The starting design was a 93-residue minibinder modelled against myoglobin 1 from Digenea, with its third and fourth helices lying on the target's surface.

Target sequence: MAPLTQAEVDGVVSELNPFLASDAKKVELGLGAYKALLTAKPEYIQLFSKLHGLTIDNVFQSEGIKYYARTLVEDLVKMLTAAAKDDELQKVLVHSGHQHTTRKVTKQQFLSGEPIFIDFFNKTLSKPENKAAMEKFLKHAFPVIANNI

Starting binder sequence: MTEKQKKQSETIVGIMKKYLKISDAQEQTTRNALEKGAAEGQSAFLVALWKAQDEALDLAQELLPEAKAAGDTAAIARIEKGMDALHDFVKSL

Predicted structure:
């Protein structure tokens, strides 16, 4: 019932590990993800309170996007490390859904990010087995999070 | 701590106390984190304020289901006003 085996979790986390070595490296990875999202959906900038007043032309140099980038990566790793443990993963994903509710993100806005993040990680990871594992994970995680918004 | 930082600290702590009714221990933990951020510089202080907002929103998500299950319409409204105030505060930074 868990979306990944432990071996799949270990493989994806191992390839992501260089991005986890420091806050700066986490920001690097998370900025890539947010560039993919906000270039595709620039109107979503205003959903992020720490990005208030910014535009697509200046958002990626802000302190706010760096904060969101780092926290995105930290949250992703928390979810991935639980992805072979069905009960633990469910708790983390439900909590994430509730966090989006308190930040007034709609279910539909959240779900629009699924294909964008799948594409981003497909381009970012190198090993085919890790690309497949990440896609499988994201296809599982996004609906569960959305159902709890 | 600068005068502006003190005012900002009192504002976010006040929101948490008034709308989320945090304990004295939670208040002190928040104040300590803000003071540490301020000692490290304005950028670290801003990050500490953002972390405090995130923690407060997480607390609101824990409190809302309890208030709803109790049918406590006053608590629901208070917590929702708290969430709005937290977002407005961060937008004002």

On binder helix 3, Val47, Trp50 and Lys51 gathered around target Tyr67, and Gln53 hydrogen-bonded to target Ser49 and Lys50. Binder Asp54 formed salt bridges with target Lys50 and Arg103, while binder Leu57, Asp58 and Gln61 met the target stretch from His98 to Arg103. On helix 4, Met83, Asp84 and His87 faced target Thr102 to Lys104, and Val90 and Lys91 rested on the target loop containing Ser49.

All structures and effects on binding described here were computed, not measured. Each candidate was made from the best design so far and compared with it.

The first candidate carried S43A in helix 3, and computed binding went down sharply. Binder Ser43 had only grazed target Glu63, yet with alanine there the binder could not be placed on the target with confidence. So marginal a contact does not explain an effect of this size. The starting design was retained.

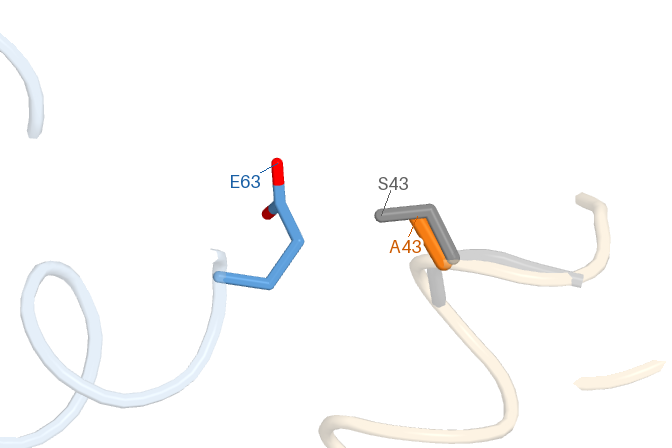
S43A laid onto the earlier design's pose, with the old side chain in gray, the new one in orange and target Glu63 in blue. Throughout, dashed lines are the polar contacts of just the one model drawn; some don't hold up in repeat predictions, and the text doesn't count them.

L57F, also in helix 3, was computed to be unfavorable. Leucine had lain against target Thr102 and Arg103, whereas phenylalanine found no steady partner. Binder Gln53 also lost its hydrogen bonds to target Ser49 and Lys50, and binder Met83 came away from target Thr102. The larger, rigid ring probably fitted poorly and disturbed the seating of both helices. Leu57 stayed.

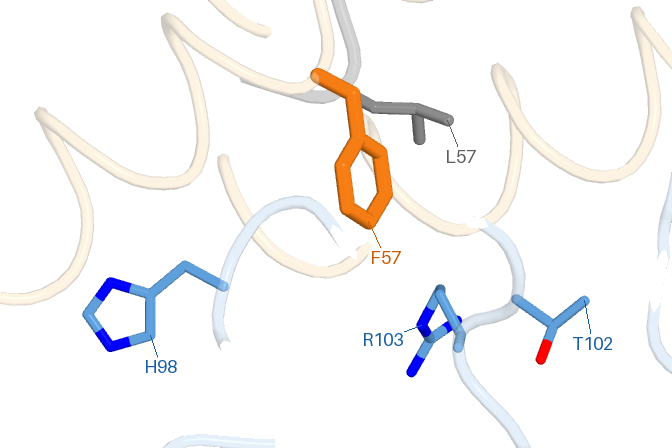
L57F on the binder, shown with target His98, Thr102 and Arg103.

With D84L in helix 4, predicted binding was far weaker. Binder Asp84 had formed a salt bridge with Lys104 in a target loop, and the mutant had no reliable bound arrangement. Leucine offers a lysine neither an opposite charge nor a side-chain hydrogen bond acceptor, so loss of that pairing is a likely cause. The mutation was dropped.

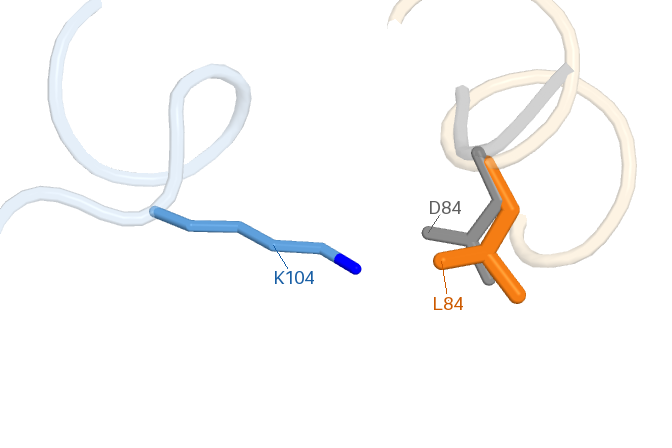
D84L superimposed on the earlier design's pose, beside target Lys104.

The next candidate carried M83V in helix 4, and computed binding went up by a large margin. Valine touched target Thr102, as methionine had, and binder Leu57 gained a backbone hydrogen bond to the same threonine. A shorter side chain at position 83 may have let the neighboring helix settle more closely against this part of the target. This candidate became the best design so far.

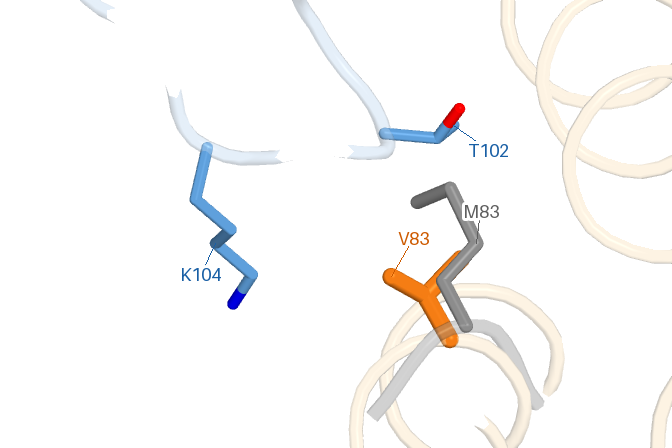
M83V on the binder, with target Thr102 and Lys104.

On that background, D84W was computed to be highly unfavorable. The mutation removed the carboxylate that paired with target Lys104, and the binder's position in the complex became uncertain. An aromatic ring had thus fared as poorly as leucine, suggesting that hydrophobic surface cannot stand in for the charge pair at this site. Asp84 was kept.

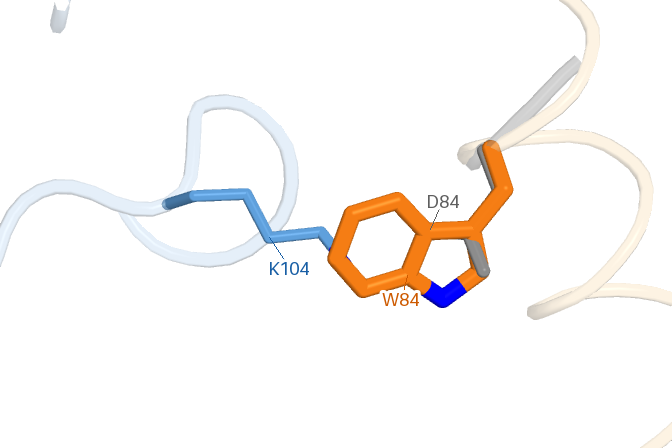
D84W overlaid on the earlier design's pose, with target Lys104.

A56G in helix 3 made predicted binding stronger. Neither alanine nor glycine was in steady contact with the target, but hydrogen bonds appeared elsewhere, from binder Gln61 to target His95 and from binder His87 to target Ser49. The effect was presumably indirect. Although glycine usually costs a helix some stability, removing the methyl group may have allowed a small adjustment in how the helices sat. A56G was carried forward with M83V.

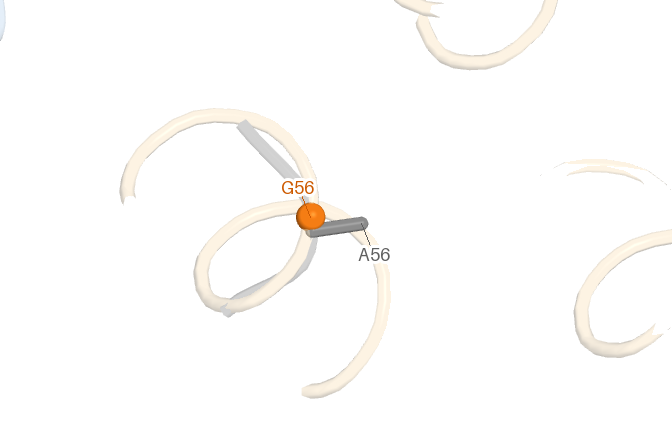
A56G on the binder, with no target residue near enough to be drawn.

V83N left computed binding about the same. Asparagine preserved the contact with target Thr102 and added a hydrogen bond to its backbone. Binder Gln61 came to rest against that threonine while binder Leu57 stopped packing there, and the hydrogen bonds gained with A56G disappeared. These changes may have offset one another. Since valine and asparagine are both shorter than methionine, compactness seemed to matter more than polarity. Val83 remained.

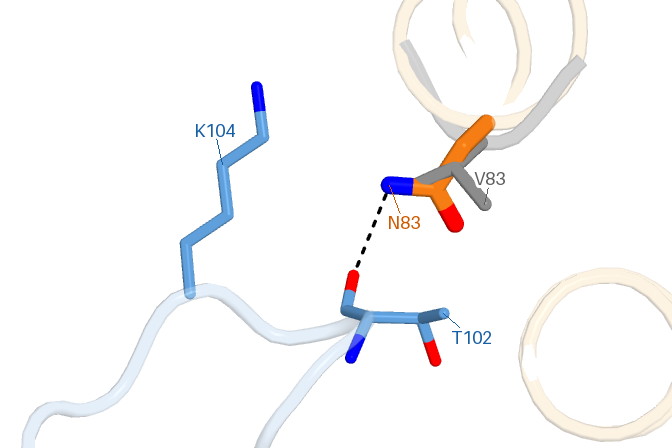
V83N on the binder, alongside target Thr102 and Lys104.

When W50Q was introduced in helix 3, computed binding fell steeply. The binder's tryptophan had spread across target Lys50, Glu63, Gly64 and Tyr67, and no dependable placement was found for the glutamine variant. A glycine in a target helix leaves an open patch that a broad indole ring can cover, and the smaller, polar glutamine probably could not do the same. Trp50 was retained.

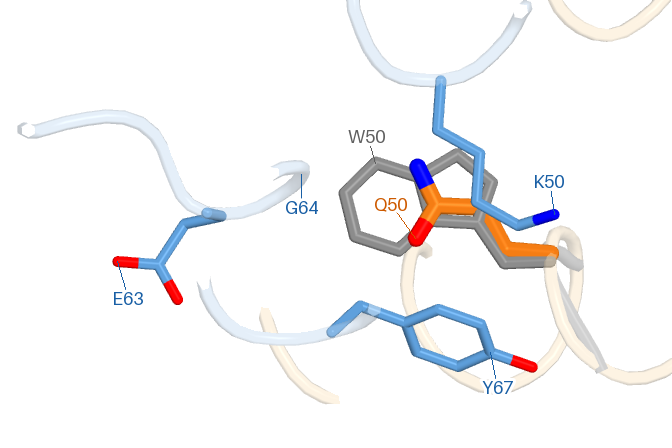
W50Q laid onto the earlier design's pose, among target Lys50, Glu63, Gly64 and Tyr67.

Predicted binding was weaker with D58N in helix 3. Aspartate had made a hydrogen bond to target Gln99 and a salt bridge with target Arg103. Asparagine hydrogen-bonded to both but carried no charge, and binder His87 no longer leaned on the arginine. Because the two side chains are nearly the same shape, the result points to the value of negative charge in this region. The mutation was not kept.

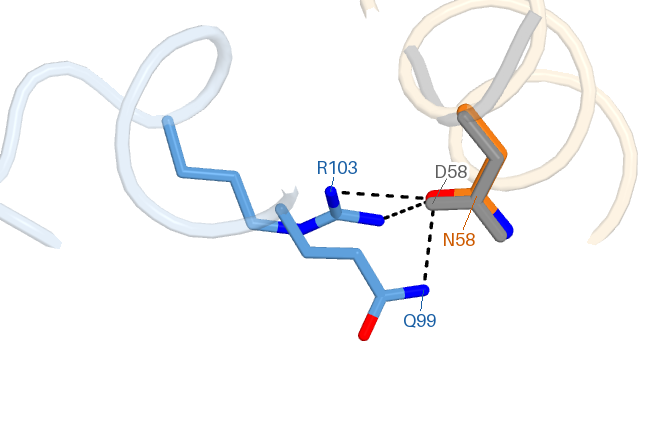
D58N on the binder, with target Gln99 and Arg103.

S43Y produced no clear change in computed binding. Tyrosine lay against target Glu63, which serine had only brushed, but binder Gln61 lost its hydrogen bond to target His95 and binder His87 lost its packing against target Arg103. Serine and tyrosine share a hydroxyl group that alanine lacks, although no hydrogen bond to the target was seen that would confirm a role for it. Ser43 stayed in place.

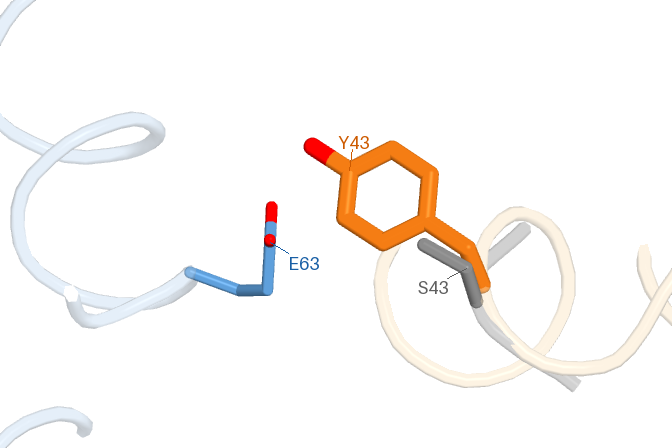
S43Y on the binder, next to target Glu63.

For D58E, predicted binding was essentially unchanged. The longer glutamate hydrogen-bonded to target His95 and Gln99 but gave up the salt bridge with target Arg103, and the backbone hydrogen bond between binder Leu57 and target Thr102 was lost. Taken with D58N, this suggested that an acidic side chain mattered more than that particular bridge, though the new bond to His95 may also have compensated. The best design so far kept Asp58.

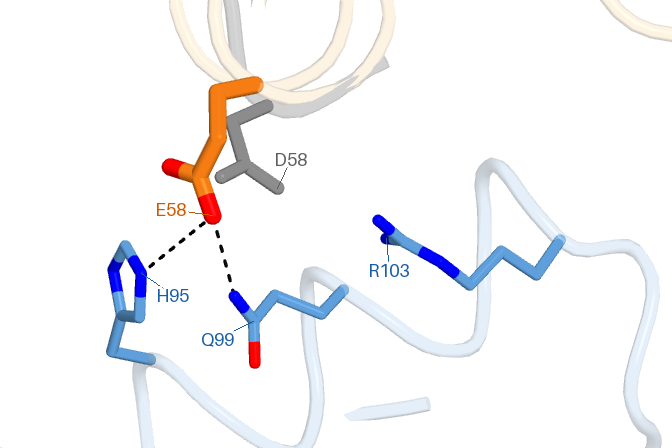
D58E on the binder, shown with target His95, Gln99 and Arg103.

Q61Y in helix 3 sent computed binding down. Glutamine had hydrogen-bonded to target His95 and packed against target His98 and Gln99. Tyrosine engaged only His98, through packing and a hydrogen bond. Its ring may have been too bulky to sit closely along this target helix, and the candidate was set aside.

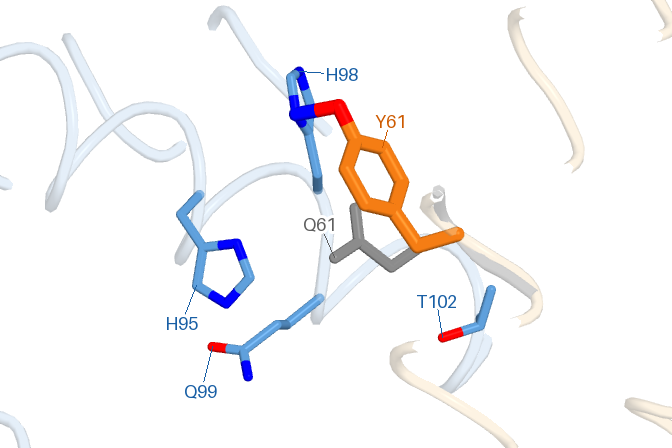
Q61Y on the binder, with target His95, His98, Gln99 and Thr102.

K91Y, near the end of helix 4, was computed to be unfavorable. Tyrosine touched target Ser49 and His52, as lysine had, so the visible differences lay elsewhere. Binder His87 lost its hydrogen bond to target Ser49 and its packing against target Arg103, and binder Gln61 lost its bond to target His95. Fitting a ring against the target loop may have shifted the binder. Lys91 was retained.

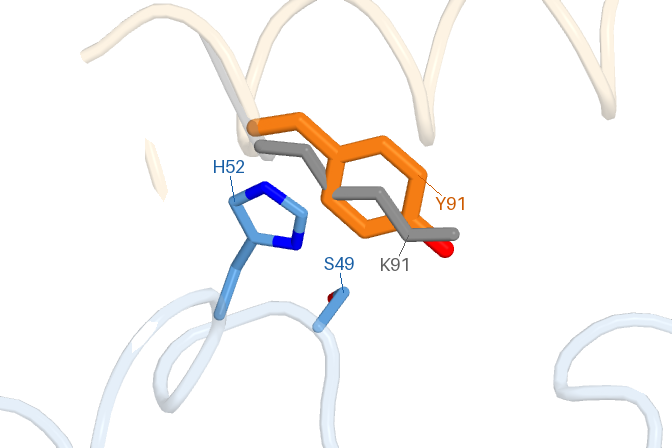
K91Y on the binder, beside target Ser49 and His52.

With Q61A, computed binding went up. Alanine still packed against target His98 and Gln99, although the hydrogen bond to target His95 was gone, and binder Pro65, about a turn farther along the helix, now reached His98. Together with the tyrosine result, this suggested that a small side chain permits a closer fit that is worth more than the hydrogen bond. Q61A joined M83V and A56G in the best design so far.

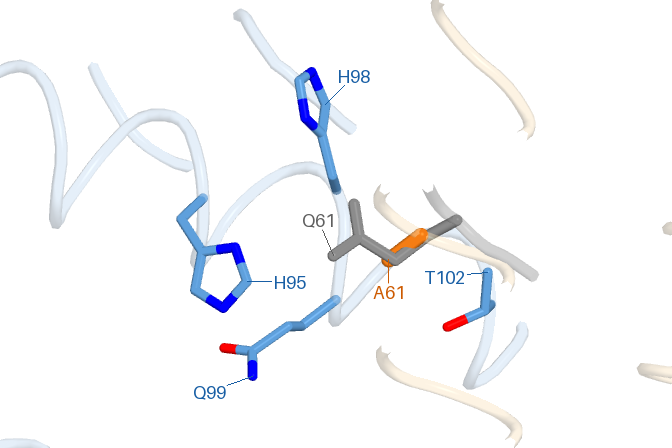
Q61A on the binder, alongside target His95, His98, Gln99 and Thr102.

K51I in helix 3 was computed to be roughly neutral. Isoleucine rested on target Tyr67 just as lysine had, and no other contacts changed. The lysine probably contributed through the hydrocarbon part of its side chain, which isoleucine could also supply, with little dependence on its charge. The mutation was not carried forward.

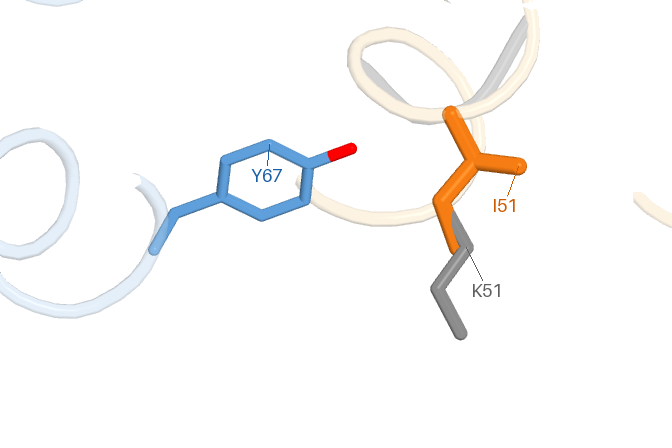
K51I on the binder, with target Tyr67.

Predicted binding held about level with H87L in helix 4. Histidine had hydrogen-bonded to target Ser49 and the backbone of target Thr102, and had packed against target Ser49 and Arg103. Leucine exchanged all of this for packing against target Lys104. The histidine's polar contacts may have brought little net benefit, since such groups must shed water to pair up. His87 stayed.

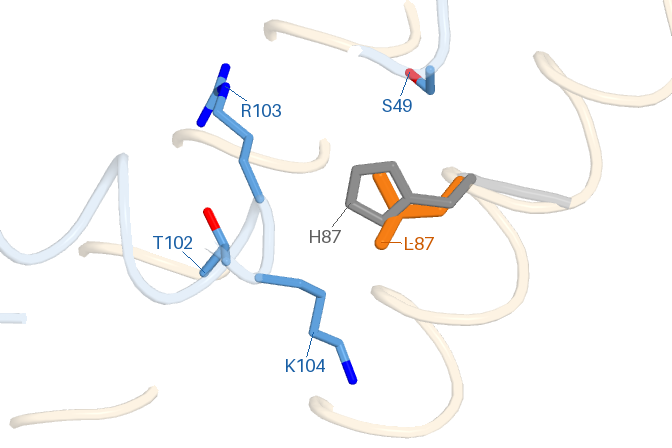
H87L on the binder, among target Ser49, Thr102, Arg103 and Lys104.

K91T made little difference to computed binding. Threonine maintained the contacts with target Ser49 and His52, while binder His87 parted from target Ser49 and touched target Lys104. Position 91 therefore did not appear to need a positive charge, and it accepted a small polar residue more readily than tyrosine. Lys91 was kept.

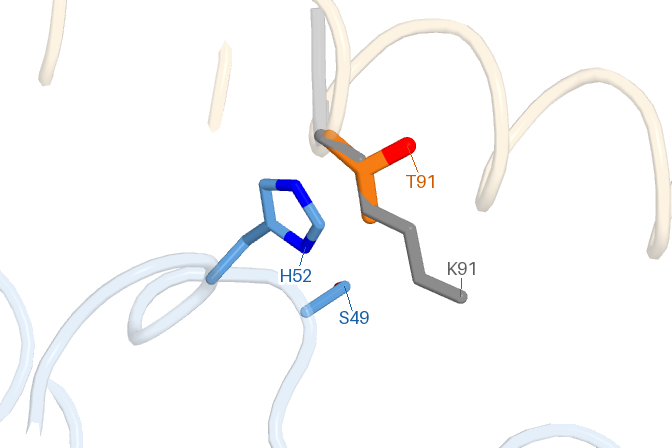
K91T on the binder, shown with target Ser49 and His52.

The best design overall was A56G/Q61A/M83V. Its predicted binding was far stronger than that of the starting design, and its interface was modelled with confidence.

Final binder sequence: MTEKQKKQSETIVGIMKKYLKISDAQEQTTRNALEKGAAEGQSAFLVALWKAQDEGLDLAAELLPEAKAAGDTAAIARIEKGVDALHDFVKSL

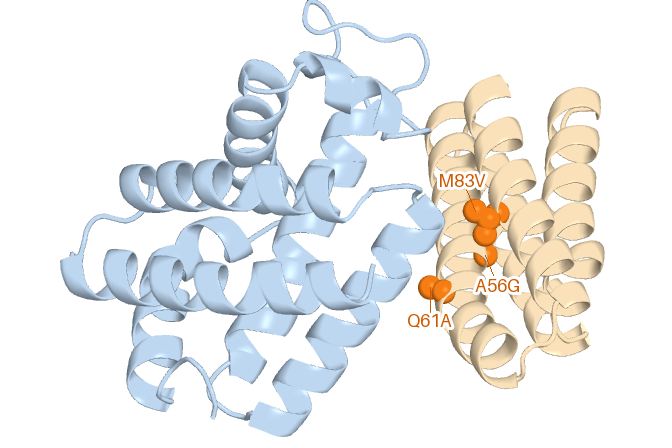
The whole final complex, with the target in pale blue, the binder in pale orange and the side chains that differ from the start as orange spheres.

Against this target, the predictions favor an aromatic anchor combined with acidic side chains facing the target's basic residues. Binder Trp50 covers the patch around target Gly64 and Tyr67, binder Asp84 pairs with target Lys104, and position 58 accepts either aspartate or glutamate near target Gln99 and Arg103. Leucine suits binder position 57, against target Thr102 and Arg103. Binder Val47, Gln53, Asp54 and Val90 made the same contacts in the starting and final designs, but they were never varied, so their importance is inferred from the models alone.

Around these residues, the predictions favor compact side chains: alanine at binder position 61, valine or asparagine at 83, and glycine at 56, which seems to act indirectly. There is more latitude at positions 51, 87 and 91, where isoleucine, leucine and threonine, respectively, were tolerated. The changes to avoid are those that weakened predicted binding: replacing Trp50 with glutamine, neutralizing position 58, making position 84 hydrophobic, placing bulky aromatic rings at 57, 61 or 91, and, for reasons the contacts leave open, putting alanine at 43.